# Substitutions in a minibinder against holo-[acyl-carrier-protein] synthase

The binder covers a largely helical surface of holo-[acyl-carrier-protein] synthase from Alphaproteobacteria, where arginines lie among aromatic side chains, with a loop alongside. The binder has 63 residues and meets this surface mainly through its fourth helix and the loop leading into it.

Target sequence: MIIGIGHDICDQRRISRLFDRFGQRFVGRVYTADEQAELASRSNKAAYLAGRFAVKEAVYKALASADQTGMQWQHAQTLSTASGAPALTLSGACLAGLKNVCPTGFSPHLHLSISDEPPYSSAFVVFSALASEQVRQLPPT

Starting binder sequence: SLKEKLRKIPGLTEKEAEAVYDWLKEKGKKAFMKPDEFDTKTEVGQLLIIFYDEIKKILDELQ

Backbone model:
Amino acid sequence: MIIGIGHDICDQRRISRLFDRFGQRFVGRVYTADEQAELASRSNKAAYLAGRFAVKEAVYKALASADQTGMQWQHAQTLSTASGAPALTLSGACLAGLKNVCPTGFSPHLHLSISDEPPYSSAFVVFSALASEQVRQLPPT
Amino acid sequence: SLKEKLRKIPGLTEKEAEAVYDWLKEKGKKAFMKPDEFDTKTEVGQLLIIFYDEIKKILDELQ
Repeated sequence: MIIGIGHDICDQRRISRLFDRFGQRFVGRVYTADEQAELASRSNKAAYLAGRFAVKEAVYKALASADQTGMQWQHAQTLSTASGAPALTLSGACLAGLKNVCPTGFSPHLHLSISDEPPYSSAFVVFSALASEQVRQLPPT
Repeated sequence: SLKEKLRKIPGLTEKEAEAVYDWLKEKGKKAFMKPDEFDTKTEVGQLLIIFYDEIKKILDELQ
């Protein structure tokens, strides 16, 4: 079952201006250390930063039914997997919020899509809950 | 004053400091204490994020 949906569109030009002007002050406030390390190898830094920023905003919107107190930008991290696909990881108050909206006996699953259409990046985040009964019904040994 | 202290934040232009001041005057300290609700689509909303700690320190000093 779906337990949260969020969408956001981010202007790459605005992000580029923030990065050019504020540098580490901007990225250190908003992006995790691992996201910053990944940024260093990217040729299109504006698209990278805007896409991950849109994910962070989309996560916040997807958790609207949770207590959002203490949620921070760095609590929603997106890194590239070996295949190049983006993978979303939550921490801190964002993770706590997801666990709190997930029904008892269910496990939360995170789904993410990022699109770039210059000068914009967009992110679509879905949180789903799958019943944990498969784990509870382990084969007898 | 709040406006003068904001103008002294390193890395913030005088015009940007005035925009932050105008936002604080219009929205108030309670809105500032909810940073997850800042309008990130506006320049002033982005400045509130980037300079949050400096602005908060000034507001706390003026209590």

All structures and binding effects here are computed, not measured, and may be mistaken. Every substitution is in the binder, and each design is made from and compared with the baseline, the best design up to that point.

1. Determine whether predicted binding rises after Asp36Leu and Glu37Tyr, both in the loop before helix 4. Yes, it rises. Asp36 hydrogen-bonds to and rests against the target's Tyr60. Leucine gives up the bond but nestles among the target's Tyr60, Met71, Gln72 and Trp73, a largely nonpolar patch that plausibly suits it. Tyr37 lies against Tyr60, which Glu37 only grazes, and the binder's Glu43 gains a salt bridge to the target's Arg21. This design alone cannot divide the credit, and both substitutions enter the baseline.

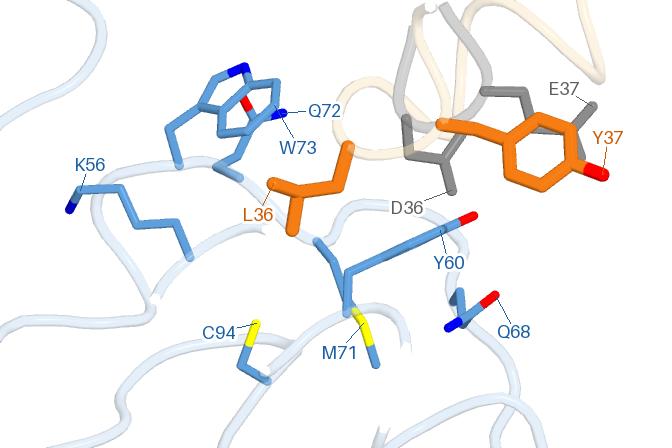
Asp36Leu and Glu37Tyr near the target's Tyr60, Met71, Gln72 and Trp73, with old side chains gray, new ones orange and target residues blue. These views use one predicted model apiece and draw its polar contacts as dashes; the text follows the consensus of the predictions, so the two can differ.

2. Would Thr40Ser, in the same loop, make a stronger or a weaker candidate for binding? Stronger, the prediction suggests. Both residues touch the target's Phe53 and hydrogen-bond through their backbone to its Arg14. Serine loses threonine's side-chain bond to Arg14 and its contact with the target's Trp73, but bonds to the target's Glu57. The binder's Glu43 also loses its salt bridge. This exchange does not clearly explain the gain, though a hydroxyl without the neighboring methyl may fit more easily. Ser40 is carried forward.

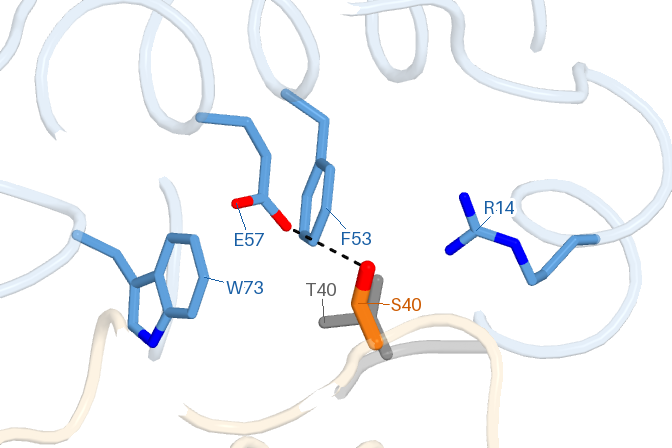
Thr40Ser beside the target's Arg14, Phe53, Glu57 and Trp73.

3. Do Leu36Lys in the loop and Glu54Tyr in helix 4 leave the target bound more firmly than the baseline does? No, less firmly, as modelled. Lys36 leaves the patch that leucine fills and lies against the target's Gln68. Tyr54 only brushes the target's Arg25, whereas glutamate forms salt bridges with both Arg25 and Arg29. Either loss could be responsible, and a new backbone hydrogen bond from the binder's Pro10 to Arg25 does not appear to compensate. The baseline stands.

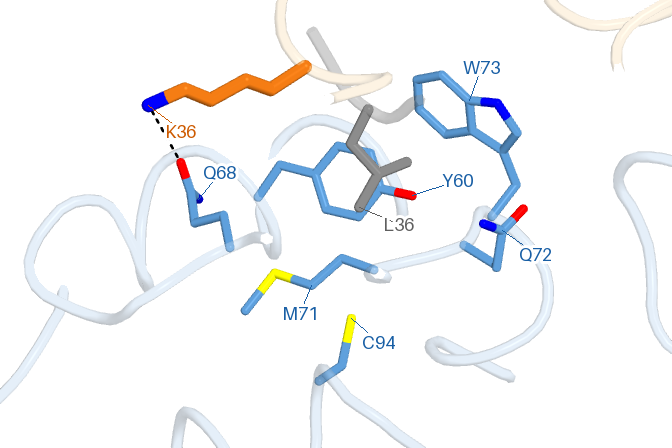
Leu36Lys with the target's Tyr60, Gln68, Met71, Gln72 and Trp73.

4. Is it true that Gln46Met and Phe51Asp, both in helix 4, would leave binding unaffected? No, predicted binding drops sharply. In the baseline, Gln46 rests on the target's Leu18, and Phe51 on its Phe22 and Arg25. The variant cannot be placed reliably on the target, so its contacts are unknown. Replacing an aromatic ring with a small charged group could well spoil the packing, but the methionine may also contribute. Neither is kept.

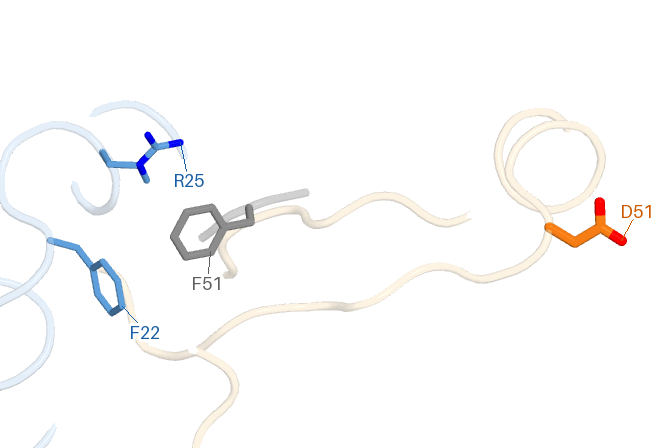
Phe51Asp near the target's Phe22 and Arg25, with the variant laid onto the earlier design's pose.

5. Determine whether predicted binding rises after Leu36Ile in the loop. No, it stays about flat. Isoleucine trades leucine's contacts for one with the target's Gln68, while the binder's neighboring Pro35 settles against the target's Tyr60 and Met71. The loop seems able to cover this patch in more than one way, which may offset the loss. Leu36 stays.

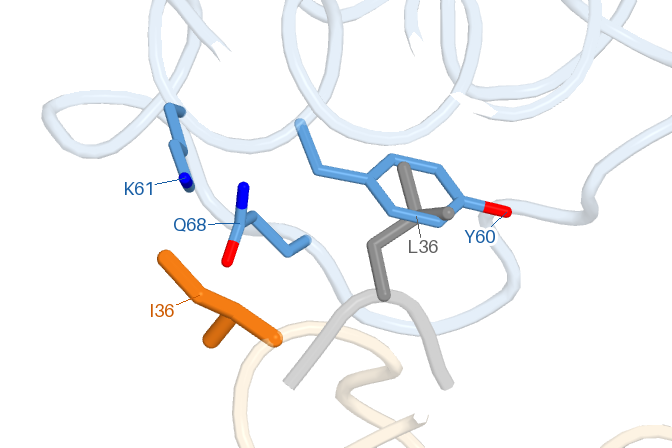
Leu36Ile with the target's Tyr60, Lys61 and Gln68, the old binder laid onto the new pose.

6. Would Ile50Phe, in helix 4, make a stronger or a weaker candidate? Much weaker, by the prediction. Isoleucine sits against the target's Phe22, Arg25 and Phe26. Phenylalanine keeps these partners and reaches the target's Leu18 too, while the backbone hydrogen bond at this position moves from the target's Arg29 to Arg25. The contacts alone do not explain so large a loss, but the ring may be too bulky for a site that isoleucine already fills. Ile50 stays.

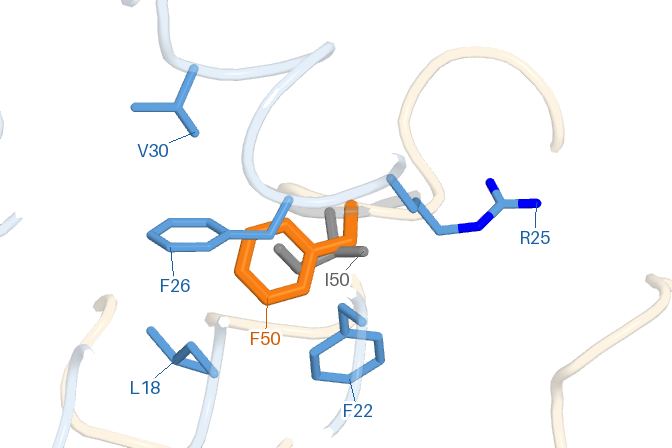
Ile50Phe among the target's Leu18, Phe22, Arg25 and Phe26.

7. Do Tyr37Val in the loop and Leu47Ala in helix 4 give a firmer hold on the target? No, the modelled hold is about as firm. Valine rests on the target's Tyr60, which Tyr37 only grazes in the current baseline. Ala47 loses leucine's glancing contact with the target's Phe22, and the binder's Ser40 loses its bond to the target's Glu57. Neither large side chain seems essential, although opposing effects could cancel. The baseline is unchanged.

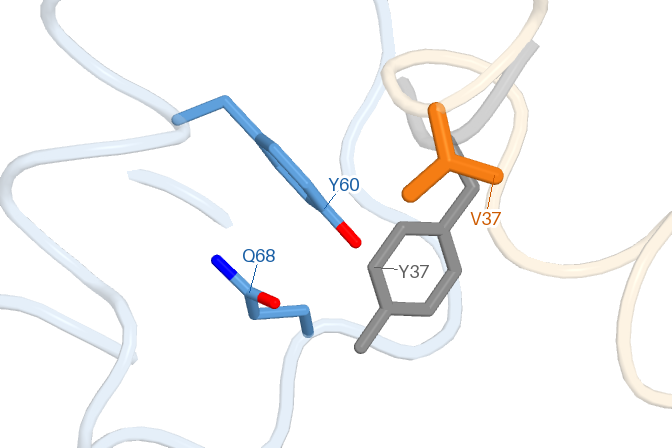
Tyr37Val near the target's Tyr60 and Gln68.

8. Is it true that Ile49Val, in helix 4, would leave binding unaffected? No, binding is expected to drop. Both residues lean on the target's Trp73, and the variant even gains a backbone hydrogen bond from the binder's Pro10 to the target's Arg25. Valine is one carbon smaller, so it probably fills the space beside the tryptophan less completely. Ile49 is retained.

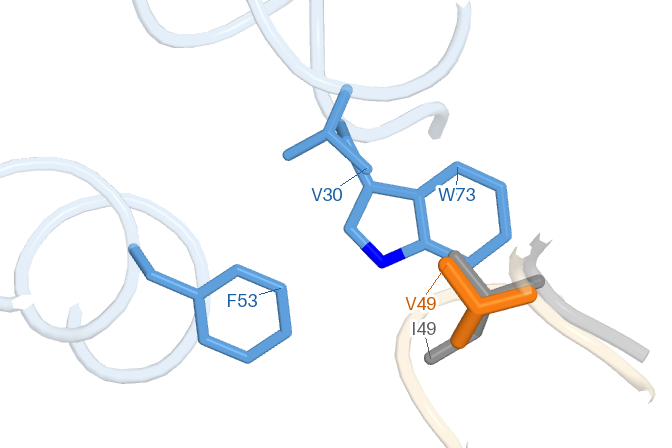
Ile49Val beside the target's Val30, Phe53 and Trp73.

9. Determine whether predicted binding rises after Leu47Phe and Glu54Trp, both in helix 4. No, it falls steeply. In the baseline, Leu47 just reaches the target's Phe22, and Glu54 pairs with its Arg25 and Arg29. No dependable bound arrangement emerges for the variant. Tryptophan cannot form those salt bridges, and either new ring might crowd the interface, but the effects cannot be separated. Both substitutions are dropped.

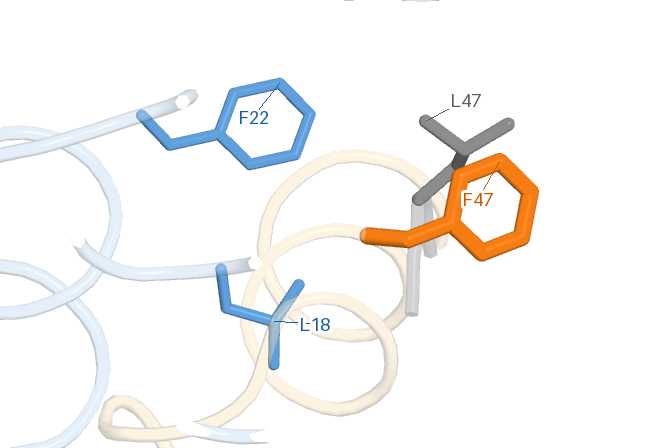
Leu47Phe near the target's Leu18 and Phe22, with the variant laid onto the earlier design's pose.

10. Would Ser40Ala in the loop, together with Glu54Lys in helix 4, make a stronger or a weaker candidate? Weaker, the calculation suggests. Alanine still touches the target's Phe53 but loses the hydrogen bonds to its Arg14 and Glu57. Lys54 replaces salt bridges with a positive charge close to the target's Arg25, where repulsion is likely. The binder's Gln46 gains contact with Arg14. Either substitution could account for the decline, and neither is kept.

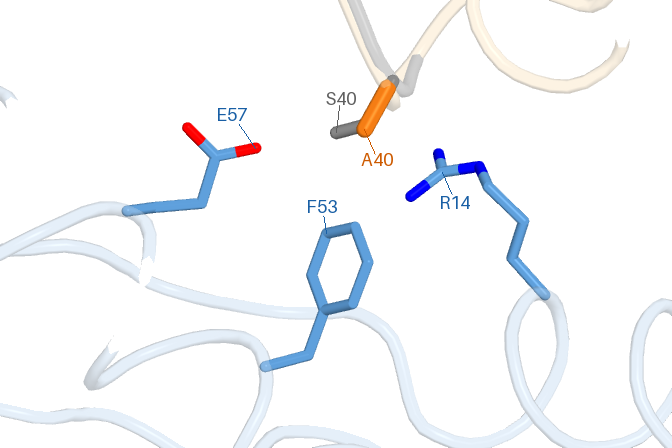
Ser40Ala beside the target's Arg14, Phe53 and Glu57.

11. Does Tyr37Glu, which restores the starting residue in the loop, leave the target bound more firmly than the baseline does? Yes, more firmly, as modelled. Where tyrosine skims the target's Tyr60, glutamate lies against it and hydrogen-bonds to it, a plausible source of the gain. The binder's Ser40 loses its bond to the target's Glu57, so that bond seems dispensable. The result also suggests that Leu36 drives the gain in the first design. Glu37 joins the baseline.

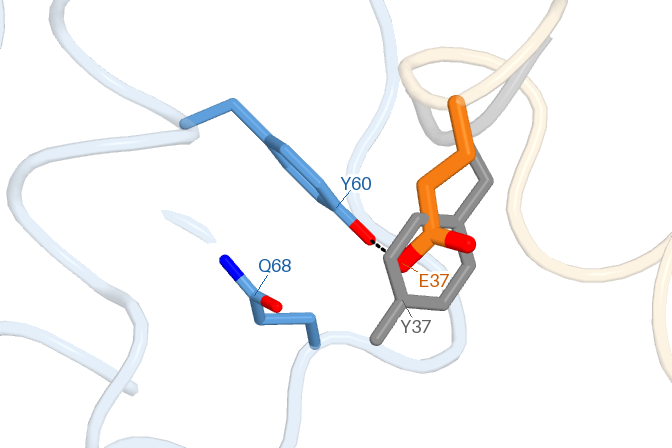
Tyr37Glu near the target's Tyr60 and Gln68.

12. Is it true that Glu54Asp, in helix 4, would leave binding unaffected? Yes, predicted binding is essentially unaffected. The shorter acid keeps the salt bridge that glutamate makes with the target's Arg25. Every design that removes this negative charge fares worse, so charge may matter more than length, although each of those designs carries another substitution. Glu54 stays.

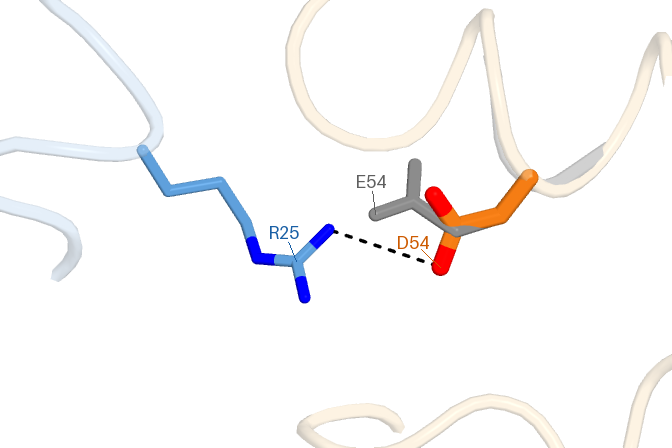
Glu54Asp beside the target's Arg25.

13. Determine whether predicted binding rises after Ile49Asp in helix 4. No, it falls a long way. Aspartate still touches the target's Trp73, and adds a hydrogen bond to it and a backbone bond to the target's Arg29. These probably cannot repay the loss of nonpolar bulk and the cost of stripping water from a carboxylate. The baseline keeps Ile49.

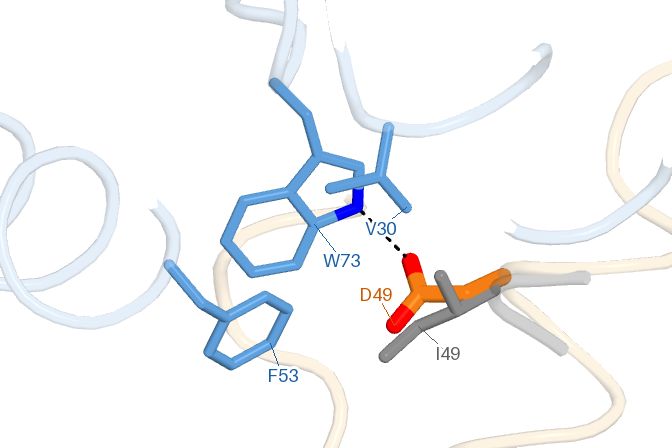
Ile49Asp beside the target's Val30, Phe53 and Trp73.

14. Would Glu43Asp, in helix 4, make a stronger or a weaker candidate? Neither; it is predicted to be about equivalent. Glutamate only brushes the target's Arg21 in this baseline, and aspartate has no lasting contact with the target. There appears to be little to lose here, and the substitution is not adopted.

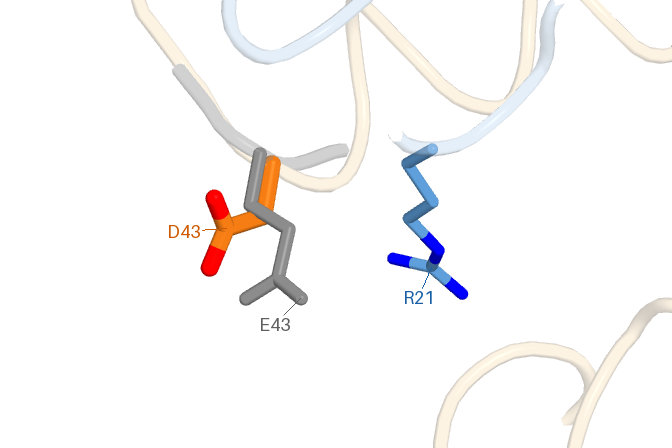
Glu43Asp near the target's Arg21.

15. Does Met33Ser, in helix 3, give a firmer hold on the target? No, the computed hold is much the same. Methionine skims Thr69 and Gly70 in the target's loop, while serine makes a backbone-to-backbone hydrogen bond with Gly70. That bond needs no particular side chain and brings no evident net gain. Met33 remains.

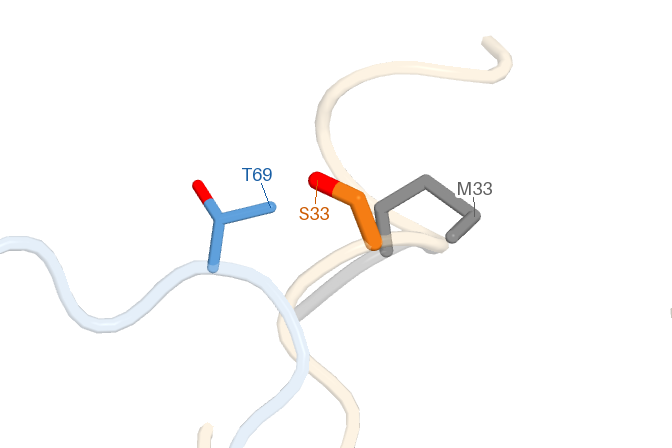
Met33Ser near the target's Thr69.

16. Is it true that Glu26Lys in helix 2, with Glu43Asp in helix 4, would leave binding unaffected? Yes, the prediction is essentially unchanged. Binder position 26 makes no persistent contact with the target with either charge, and Asp43 again gives up only a faint touch on the target's Arg21. Reversing a charge away from the interface seems to matter little. The baseline stands.

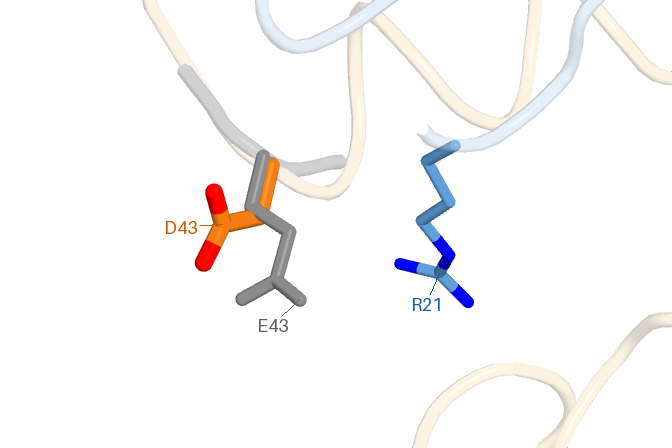
Glu43Asp near the target's Arg21.

17. Determine whether predicted binding rises after Ile49Asn in helix 4. No, it falls sharply. Like aspartate, asparagine touches and hydrogen-bonds to the target's Trp73 and makes a backbone bond to its Arg29. Since asparagine is neutral, charge alone cannot explain the losses at this position. Together with the valine result, this points to a need for enough nonpolar bulk. Ile49 stays.

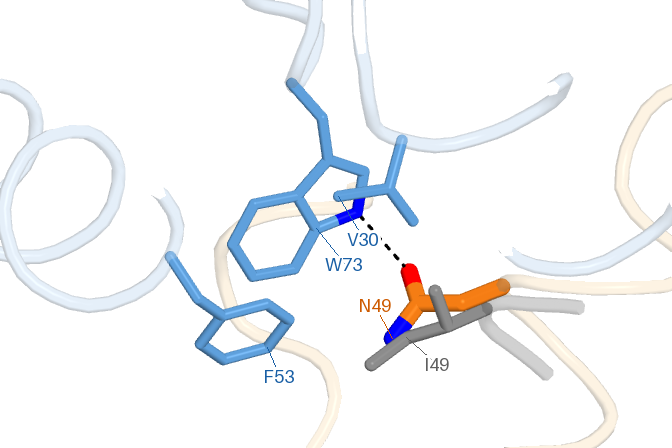
Ile49Asn beside the target's Val30, Phe53 and Trp73.

The best design overall is design 11, which differs from the start by Asp36Leu and Thr40Ser. It is predicted to bind far better than the starting binder, and its interface is modelled with confidence.

Final binder sequence: SLKEKLRKIPGLTEKEAEAVYDWLKEKGKKAFMKPLEFDSKTEVGQLLIIFYDEIKKILDELQ

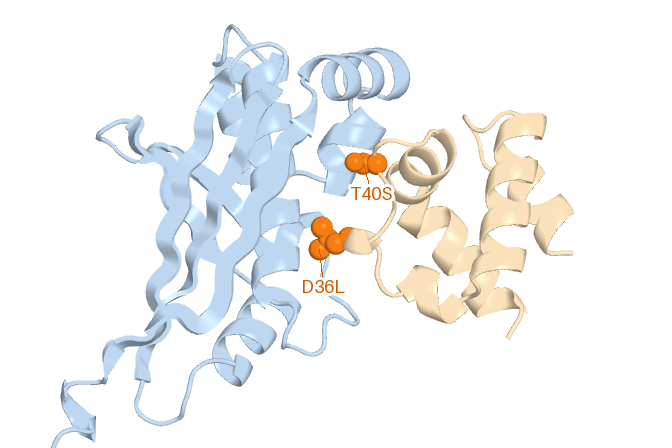
The whole final complex, with the target pale blue, the binder pale orange and the side chains that differ from the start as orange spheres.

In the binder's loop, the predictions favor a nonpolar residue at 36, leucine or about equally isoleucine, with Leu36 covering the target's Lys56, Tyr60, Met71, Gln72 and Trp73. They prefer glutamate to tyrosine at 37, bonded to the target's Tyr60, and serine to threonine at 40, against its Arg14 and Phe53.

In helix 4, they favor isoleucine at 49 against the target's Trp73, and at 50 against its Phe22, Arg25 and Phe26. Smaller or polar residues at 49 and phenylalanine at 50 are best avoided, even when they add contacts. On evidence from paired substitutions, the predictions also favor keeping the binder's Gln46 and Phe51, and an acid of either length at 54 facing the target's Arg25, rather than an aromatic or positive residue. The binder's Glu16, Lys41 and Tyr52 meet the target's Arg21, Arg14 and Arg29, respectively, but remain untested, while binder positions 26, 33 and 43 tolerate the substitutions tried.